A phenylalanine on a strand of the target sat at the centre of this site, with acidic residues beside it and helices on either flank. The target was an antitoxin SocA-like Panacea domain-containing protein from the TACK group, possibly just one domain of it.

Target sequence: MILSFNMGGRATISLRDIVAYLLYKHKCLHPYRISRILVLANWRALEESGEPIVRFSIEGFEAGFTIPEIASIKEAARRGEEKCVRPNEEEKCLEYVCNEPPKIPRKHAEILEKVMEEVRGLDDASLNRLVIRDPRYKPLLERGGF

Starting minibinder, 63 residues: NKKEKLEERIEKYAEQFFKAAMRIFDKAMEKNGGGSPKEAKSQLEDLLDQFAFSIKLEIKELQ

A model of the two together, with the target as the first chain:
Amino acid sequence: MILSFNMGGRATISLRDIVAYLLYKHKCLHPYRISRILVLANWRALEESGEPIVRFSIEGFEAGFTIPEIASIKEAARRGEEKCVRPNEEEKCLEYVCNEPPKIPRKHAEILEKVMEEVRGLDDASLNRLVIRDPRYKPLLERGGF
Amino acid sequence: NKKEKLEERIEKYAEQFFKAAMRIFDKAMEKNGGGSPKEAKSQLEDLLDQFAFSIKLEIKELQ
């Protein structure tokens, strides 16, 4: 097996793995919050190491955005196609339902946990403002992702 | 005035939304782009929800 790949597309860590980790540790999270957490985490990772935790697309406008790959995970979960991620329609969130902890690099987990602590207590609008008011947001939006 | 500034922001959001929606659609129509109509529909629905939420917030701030 040849593990030829670009520097940002490592085969062993995926967006699904990162999302699963967040849901395992922090339970019920809405995709809206997951998306903002991922952007903040990637910015912190870029500051610390020059590389994002995981690459993904950004689509949106100056006041809000989506991560298309998260929408796809949500849809797959809704259809029962995700093994460990299920929707909770009552709470309007995603949940991790497997017993086995997701594995991600320790460095990534540390960054994600720092971001989770920073955004604890912020409502959705405040969390969105934290992202869209950052000077790095406009270039990110223009670039279309990480 | 507040009304004119709000109109300008909403117009900008709408232009940006349209460009983002067209990118999602274009990727879904590419033969080897990896997109599917079902995934594109879900992605467009989420983008629309973001737009609607942002407009609601702008209107709330007028109050």

All structures and outcomes were computed rather than measured, with each change in binding reflecting how a structure prediction model rated the variant's interface.

Both binder helices lay against the target's Phe61. The first also met the target's Glu59 and Glu62, while the second ran past its Tyr32, Thr66 and Ala71. Each step edited the best binder so far, called the reference, which was initially the starting design.

## Step 1: Positions 16 and 50

Glutamine 16 to glutamate with glutamine 50 to isoleucine scored far below the reference. In the first helix, Gln16 had packed on the target's Phe61 and hydrogen-bonded to the Glu62 backbone. In the second, Gln50 had lain among the target's Tyr32, Phe61, Phe65 and Thr66, bonding to Arg36. The variant could not be placed confidently. Repulsion between the new glutamate and the target's Glu62 may have contributed.

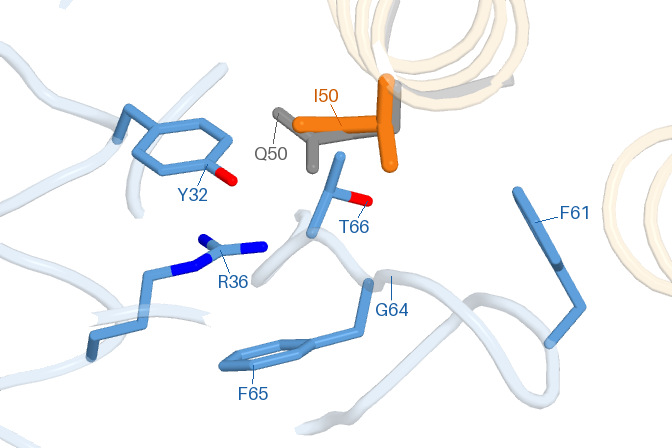
Glutamine 50 to isoleucine near the target's Tyr32, Arg36 and Phe61, with the old side chain gray, the new one orange and target residues blue. Each close-up shows one of several predicted models, with close polar atoms joined by dashes; the text goes by what most predictions agree on, which may be fewer bonds.

## Step 2: Positions 47 and 53

Leucine 47 to isoleucine and phenylalanine 53 to tryptophan, both in the second helix, were predicted to be strongly deleterious. Leu47 had only grazed the target, while Phe53 had rested on the target's Tyr32. No reliable pose emerged, though the larger ring may have fitted poorly.

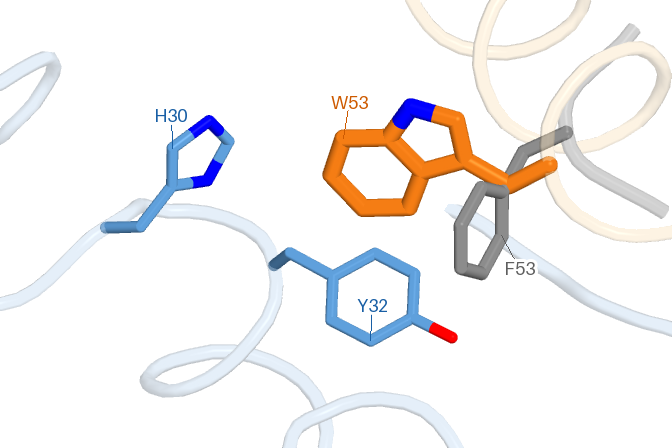
Phenylalanine 53 to tryptophan beside the target's His30 and Tyr32.

## Step 3: Positions 16 and 57

With glutamine 16 to alanine and leucine 57 to alanine, the design was much less likely to bind, by the model. Alanine could not supply Gln16's hydrogen bond and offered less surface where Leu57, late in the second helix, had met the target's Ala125. The binder's placement became uncertain.

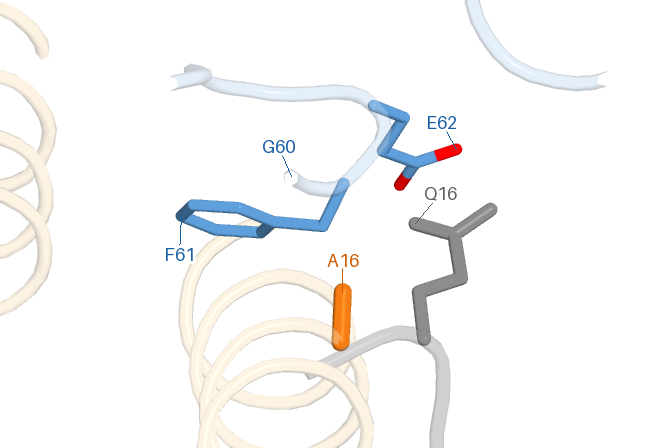
Glutamine 16 to alanine near the target's Gly60, Phe61 and Glu62.

## Step 4: Positions 46 and 50

Aspartate 46 to arginine plus glutamine 50 to methionine was expected to reduce affinity sharply. Asp46, midway along the second helix, had formed a salt bridge with the target's Lys74, so arginine may have turned attraction into repulsion. Methionine also lacked the amide that had bonded to the target's Arg36. The model found no convincing complex.

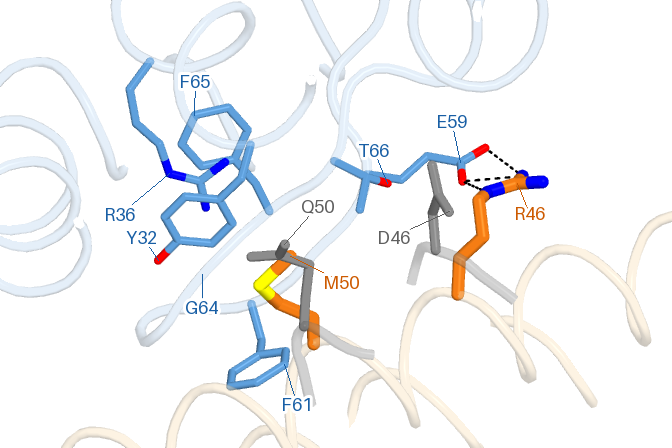
Glutamine 50 to methionine and aspartate 46 to arginine, with the target's Tyr32, Arg36, Phe61 and Thr66.

## Step 5: Positions 16 and 57

Glutamine 16 to leucine and leucine 57 to valine were predicted to weaken binding greatly, leaving no dependable pose. Leucine kept bulk at position 16 but could not hydrogen-bond to the target's Glu62, and valine shortened the side chain facing the target's Ala125.

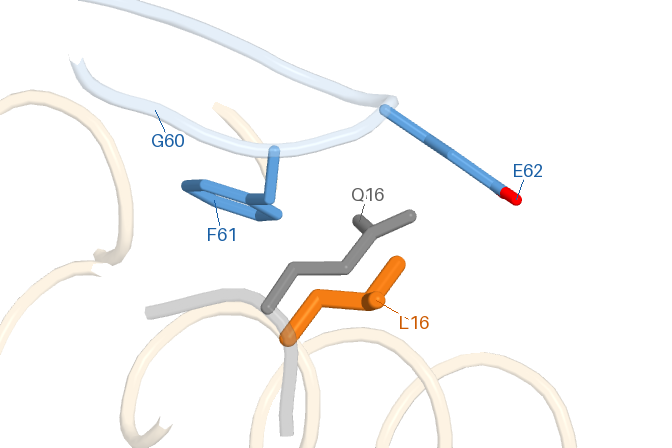
Glutamine 16 to leucine beside the target's Phe61 and Glu62.

## Step 6: Positions 12 and 13

Lysine 12 to proline with tyrosine 13 to valine scored far below the reference. Lys12 had paired with the target's Glu62, and Tyr13 had covered its Phe61 and Ala63. The edits removed a charge and a ring, and proline probably disturbed the first helix. No confident arrangement remained.

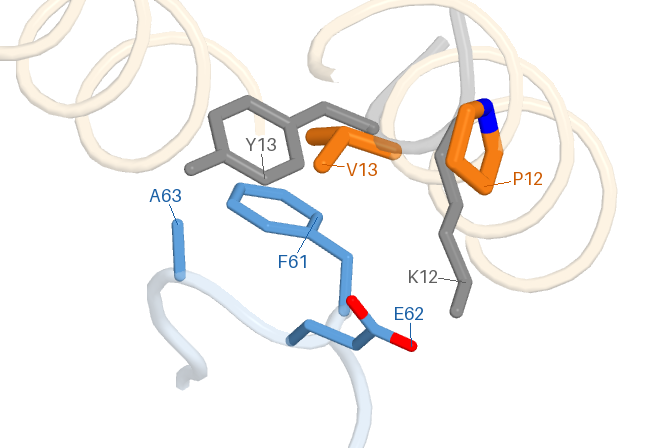
Tyrosine 13 to valine and lysine 12 to proline, facing the target's Phe61, Glu62 and Ala63.

## Step 7: Positions 47 and 53

Leucine 47 to valine and phenylalanine 53 to methionine made binding much less likely, by the model, which could not settle on a pose. Methionine may have been a poor substitute for a ring against the target's Tyr32, and beta-branched valine suits helices less well than leucine.

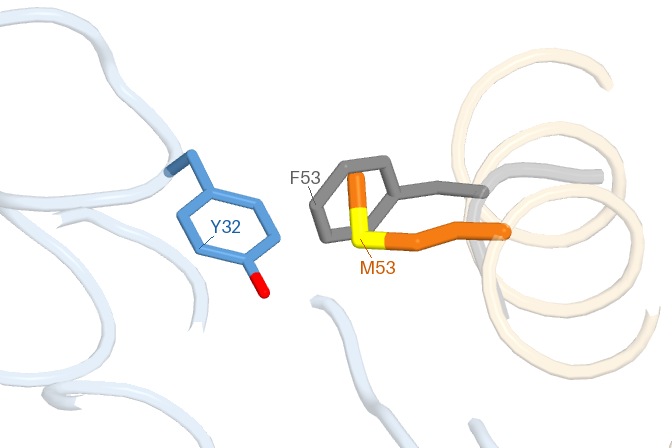
Phenylalanine 53 to methionine next to the target's Tyr32.

## Step 8: Positions 46 and 51

Aspartate 46 to tyrosine together with phenylalanine 51 to leucine was predicted to be highly deleterious. Tyrosine added bulk by the target's Thr66, and leucine replaced a second-helix ring that had packed on the target's Phe61. With no trustworthy pose, the cause stayed open, and the starting design remained the reference.

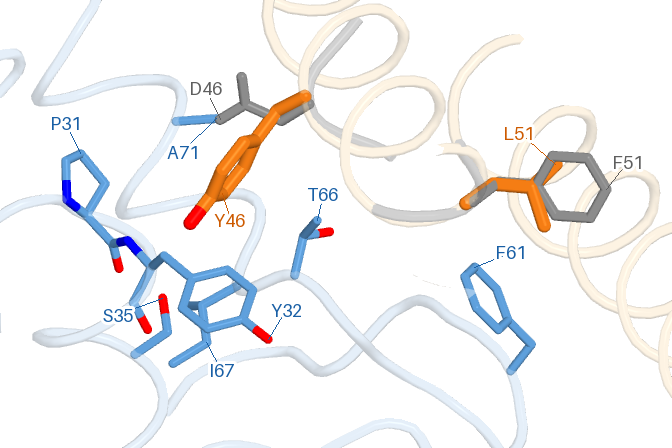
Aspartate 46 to tyrosine and phenylalanine 51 to leucine, with the target's Tyr32, Phe61 and Thr66.

## Step 9: Positions 46 and 50

Aspartate 46 to glutamine with glutamine 50 to valine was expected to enhance affinity greatly. Gln46 gave up the salt bridge to the target's Lys74 but kept Thr66 and reached Ala71. Val50 lost the bond to the target's Arg36, retained the surrounding packing and added Gly64. The binder's Leu47 now packed on the target's Thr66, and Phe53 on its Asp124.

A compact, nonpolar side chain in this aromatic hollow may have let the helix seat more closely. Isoleucine and methionine had fared badly there, but they were larger and had different partner edits. Both edits were carried forward, with the credit shared.

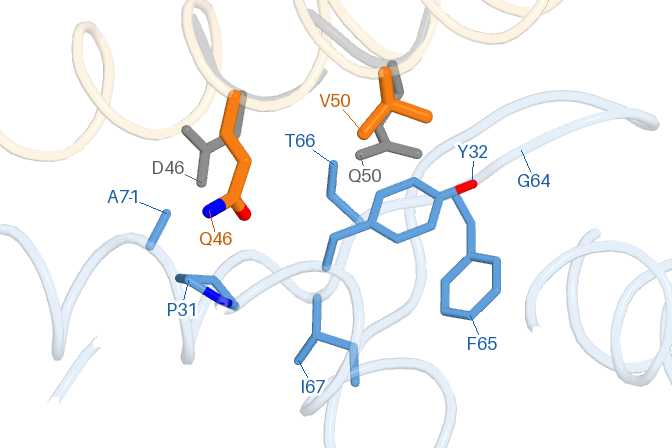
Glutamine 50 to valine and aspartate 46 to glutamine among the target's Tyr32, Gly64, Phe65, Thr66 and Ala71.

## Step 10: Positions 12 and 57

Lysine 12 to arginine and leucine 57 to valine scored above the reference, and both were kept. Arg12 preserved the salt bridge to the target's Glu62 without Lys12's close approach to the like-charged target Lys138. The binder's Gln16 gained another hydrogen bond to Glu62, while Val57 only brushed the target's Ala125 and Arg129. Better polar pairing was a plausible explanation. Valine's acceptability here also cast suspicion on Leu16 in step 5, although the reference had since changed.

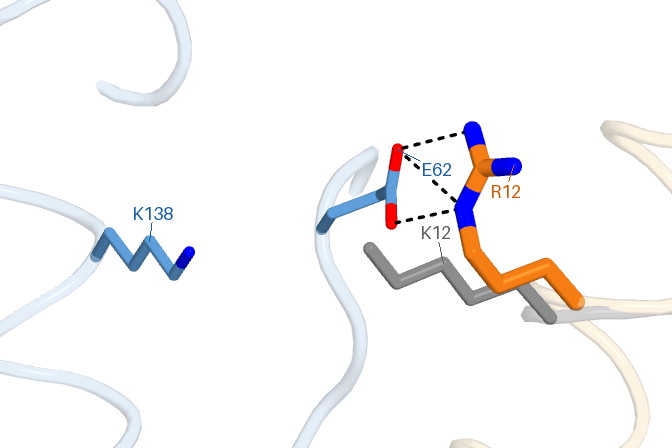
Lysine 12 to arginine with the target's Glu62 and Lys138.

## Step 11: Positions 38 and 39

Lysine 38 to glutamate and glutamate 39 to aspartate, early in the second helix, were predicted to be neutral and were not adopted. Position 38 stayed marginal. Asp39 kept contact with the target's Ser72 and gained a salt bridge to Arg79, perhaps offset by the binder's Ser42 no longer packing on the target's Glu75.

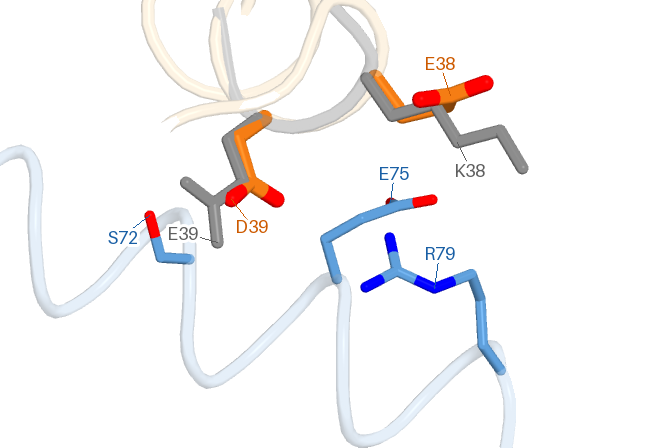
Glutamate 39 to aspartate and lysine 38 to glutamate near the target's Ser72, Glu75 and Arg79.

## Step 12: Positions 43 and 53

Glutamine 43 to asparagine with phenylalanine 53 to asparagine was predicted to weaken binding. In the second helix, Asn43 still packed on the target's Pro68 and Ala71 but bonded to Thr66 instead of Ser72. Asn53 lost the ring's packing on the target's Tyr32, Asp124 and Ala125. The binder's Ser42 also lost its hold, and Val50 left the target's Thr66.

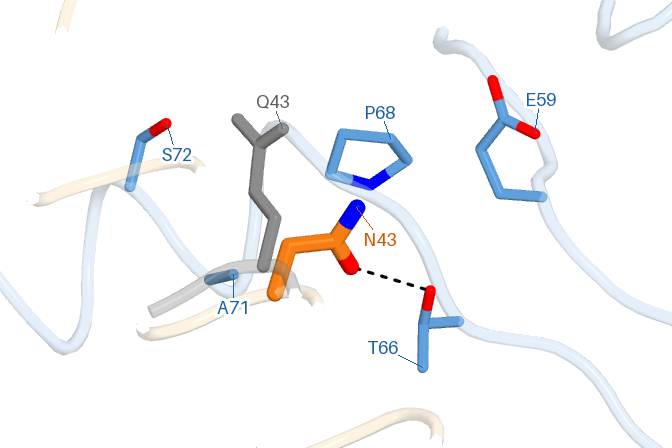
Glutamine 43 to asparagine among the target's Thr66, Pro68, Ala71 and Ser72.

## Step 13: Positions 39 and 53

Glutamate 39 to aspartate paired with phenylalanine 53 to asparagine scored below the reference. Asp39 traded packing on the target's Ser72 for the Arg79 salt bridge, and Asn53 scarcely reached the target's Tyr32. Because Asp39 had been tolerated in step 11, the missing ring was the likelier cause.

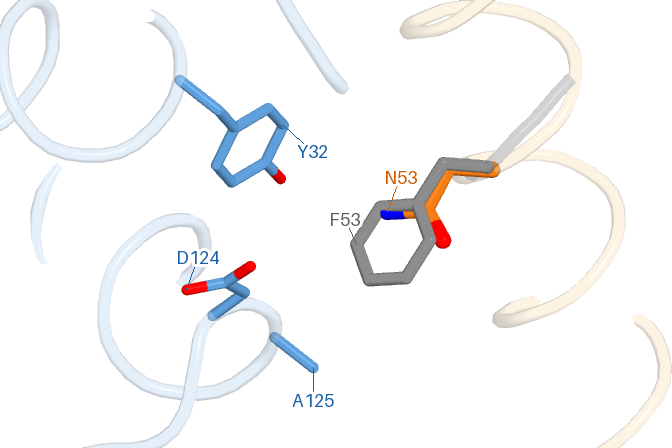
Phenylalanine 53 to asparagine by the target's Tyr32, Asp124 and Ala125.

## Step 14: Positions 24 and 43

Isoleucine 24 to valine and glutamine 43 to tyrosine were expected to reduce affinity substantially. Val24, in the first helix, still touched the target's Glu59, and Tyr43 kept glutamine's partners. However, the binder's Ser42 lost its bond to the target's Ala71 backbone, and Val50 came off the target's Phe61. The bulky tyrosine may have shifted the helix.

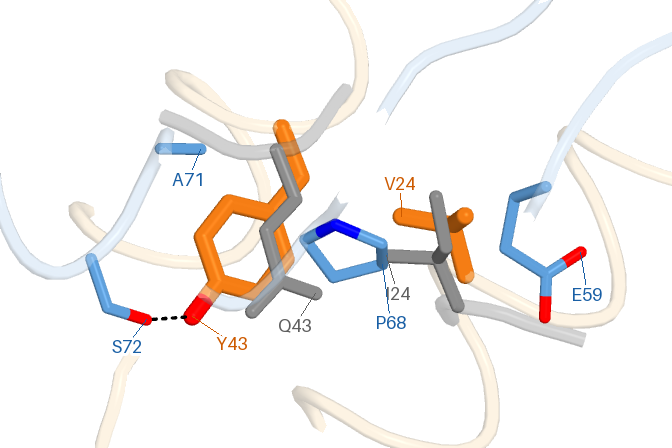
Glutamine 43 to tyrosine and isoleucine 24 to valine, with the target's Glu59, Pro68, Ala71 and Ser72.

## Step 15: Positions 39 and 43

Glutamate 39 to aspartate with glutamine 43 to histidine scored level with the reference, which stayed in place. Asp39 only skimmed the target's Ser72. His43 lost packing on the target's Ala71 but kept the Ser72 bond and added one to the Pro68 backbone, suggesting that a modest polar ring could stand in for glutamine.

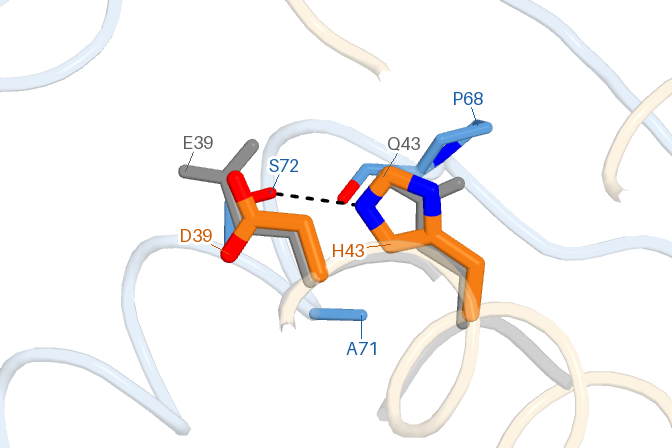
Glutamine 43 to histidine and glutamate 39 to aspartate near the target's Pro68, Ala71 and Ser72.

## Step 16: Positions 1 and 54

Asparagine 1 to serine and serine 54 to alanine left predicted binding about unchanged and were not kept. Position 1 made no lasting target contact. Ala54, in the second helix, still packed on the target's Phe61 but lost its packing and backbone hydrogen bond with Ala63, which therefore seemed dispensable.

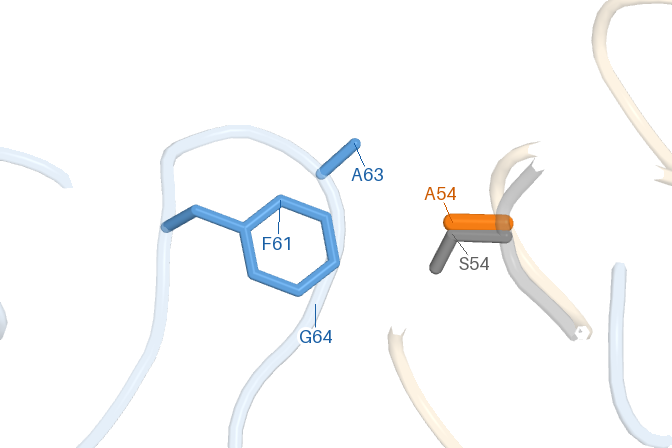
Serine 54 to alanine beside the target's Phe61, Ala63 and Gly64.

## Step 17: Positions 20 and 46

After alanine 20 to asparagine and glutamine 46 to lysine, the design was far less likely to bind, by the model, and had no credible pose. Ala20, in the first helix, had sat against the target's Gly60, possibly leaving little room. Lysine replaced a side chain packed on the target's Thr66 and Ala71 and may have repelled its Lys74.

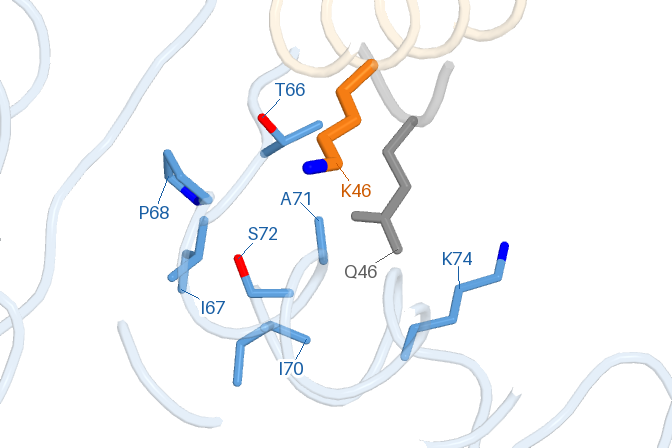
Glutamine 46 to lysine near the target's Thr66, Ala71 and Lys74.

## The design and its target

The best design came from step 10 and carried Arg12, Gln46, Val50 and Val57. It scored far above the start, with a confidently predicted interface.

Final sequence: NKKEKLEERIERYAEQFFKAAMRIFDKAMEKNGGGSPKEAKSQLEQLLDVFAFSIKVEIKELQ

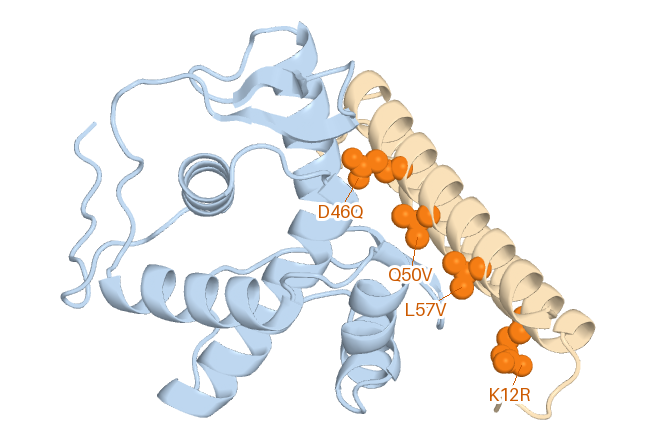
The whole final complex, with the target pale blue, the binder pale orange and side chains that differ from the start as orange spheres.

The predictions favored enclosing the target's Phe61 with the binder's Tyr13, Phe51 and a compact Val50, alongside neutral Gln46 against the target's Thr66 and Ala71. They favored Phe53 against the target's Tyr32, and a mid-sized hydrogen-bonding residue, glutamine or histidine, at binder position 43. Along the target's acidic edge, the preferred design paired Arg12 and Gln16 with Glu62 and Arg23 with Glu59, keeping small Ala20 against Gly60. Binder positions 1, 38, 39, 54 and 57 appeared more forgiving.

The predictions disfavored designs that replaced the binder's Gln16 or Phe53, put positive charge at 46, placed tyrosine at 43 or 46, or introduced proline into the first helix. Every edit was tested with a partner, so these preferences remained inferences. Overall, snug packing around the target's aromatic residues seemed to count for more than extra salt bridges at the rim.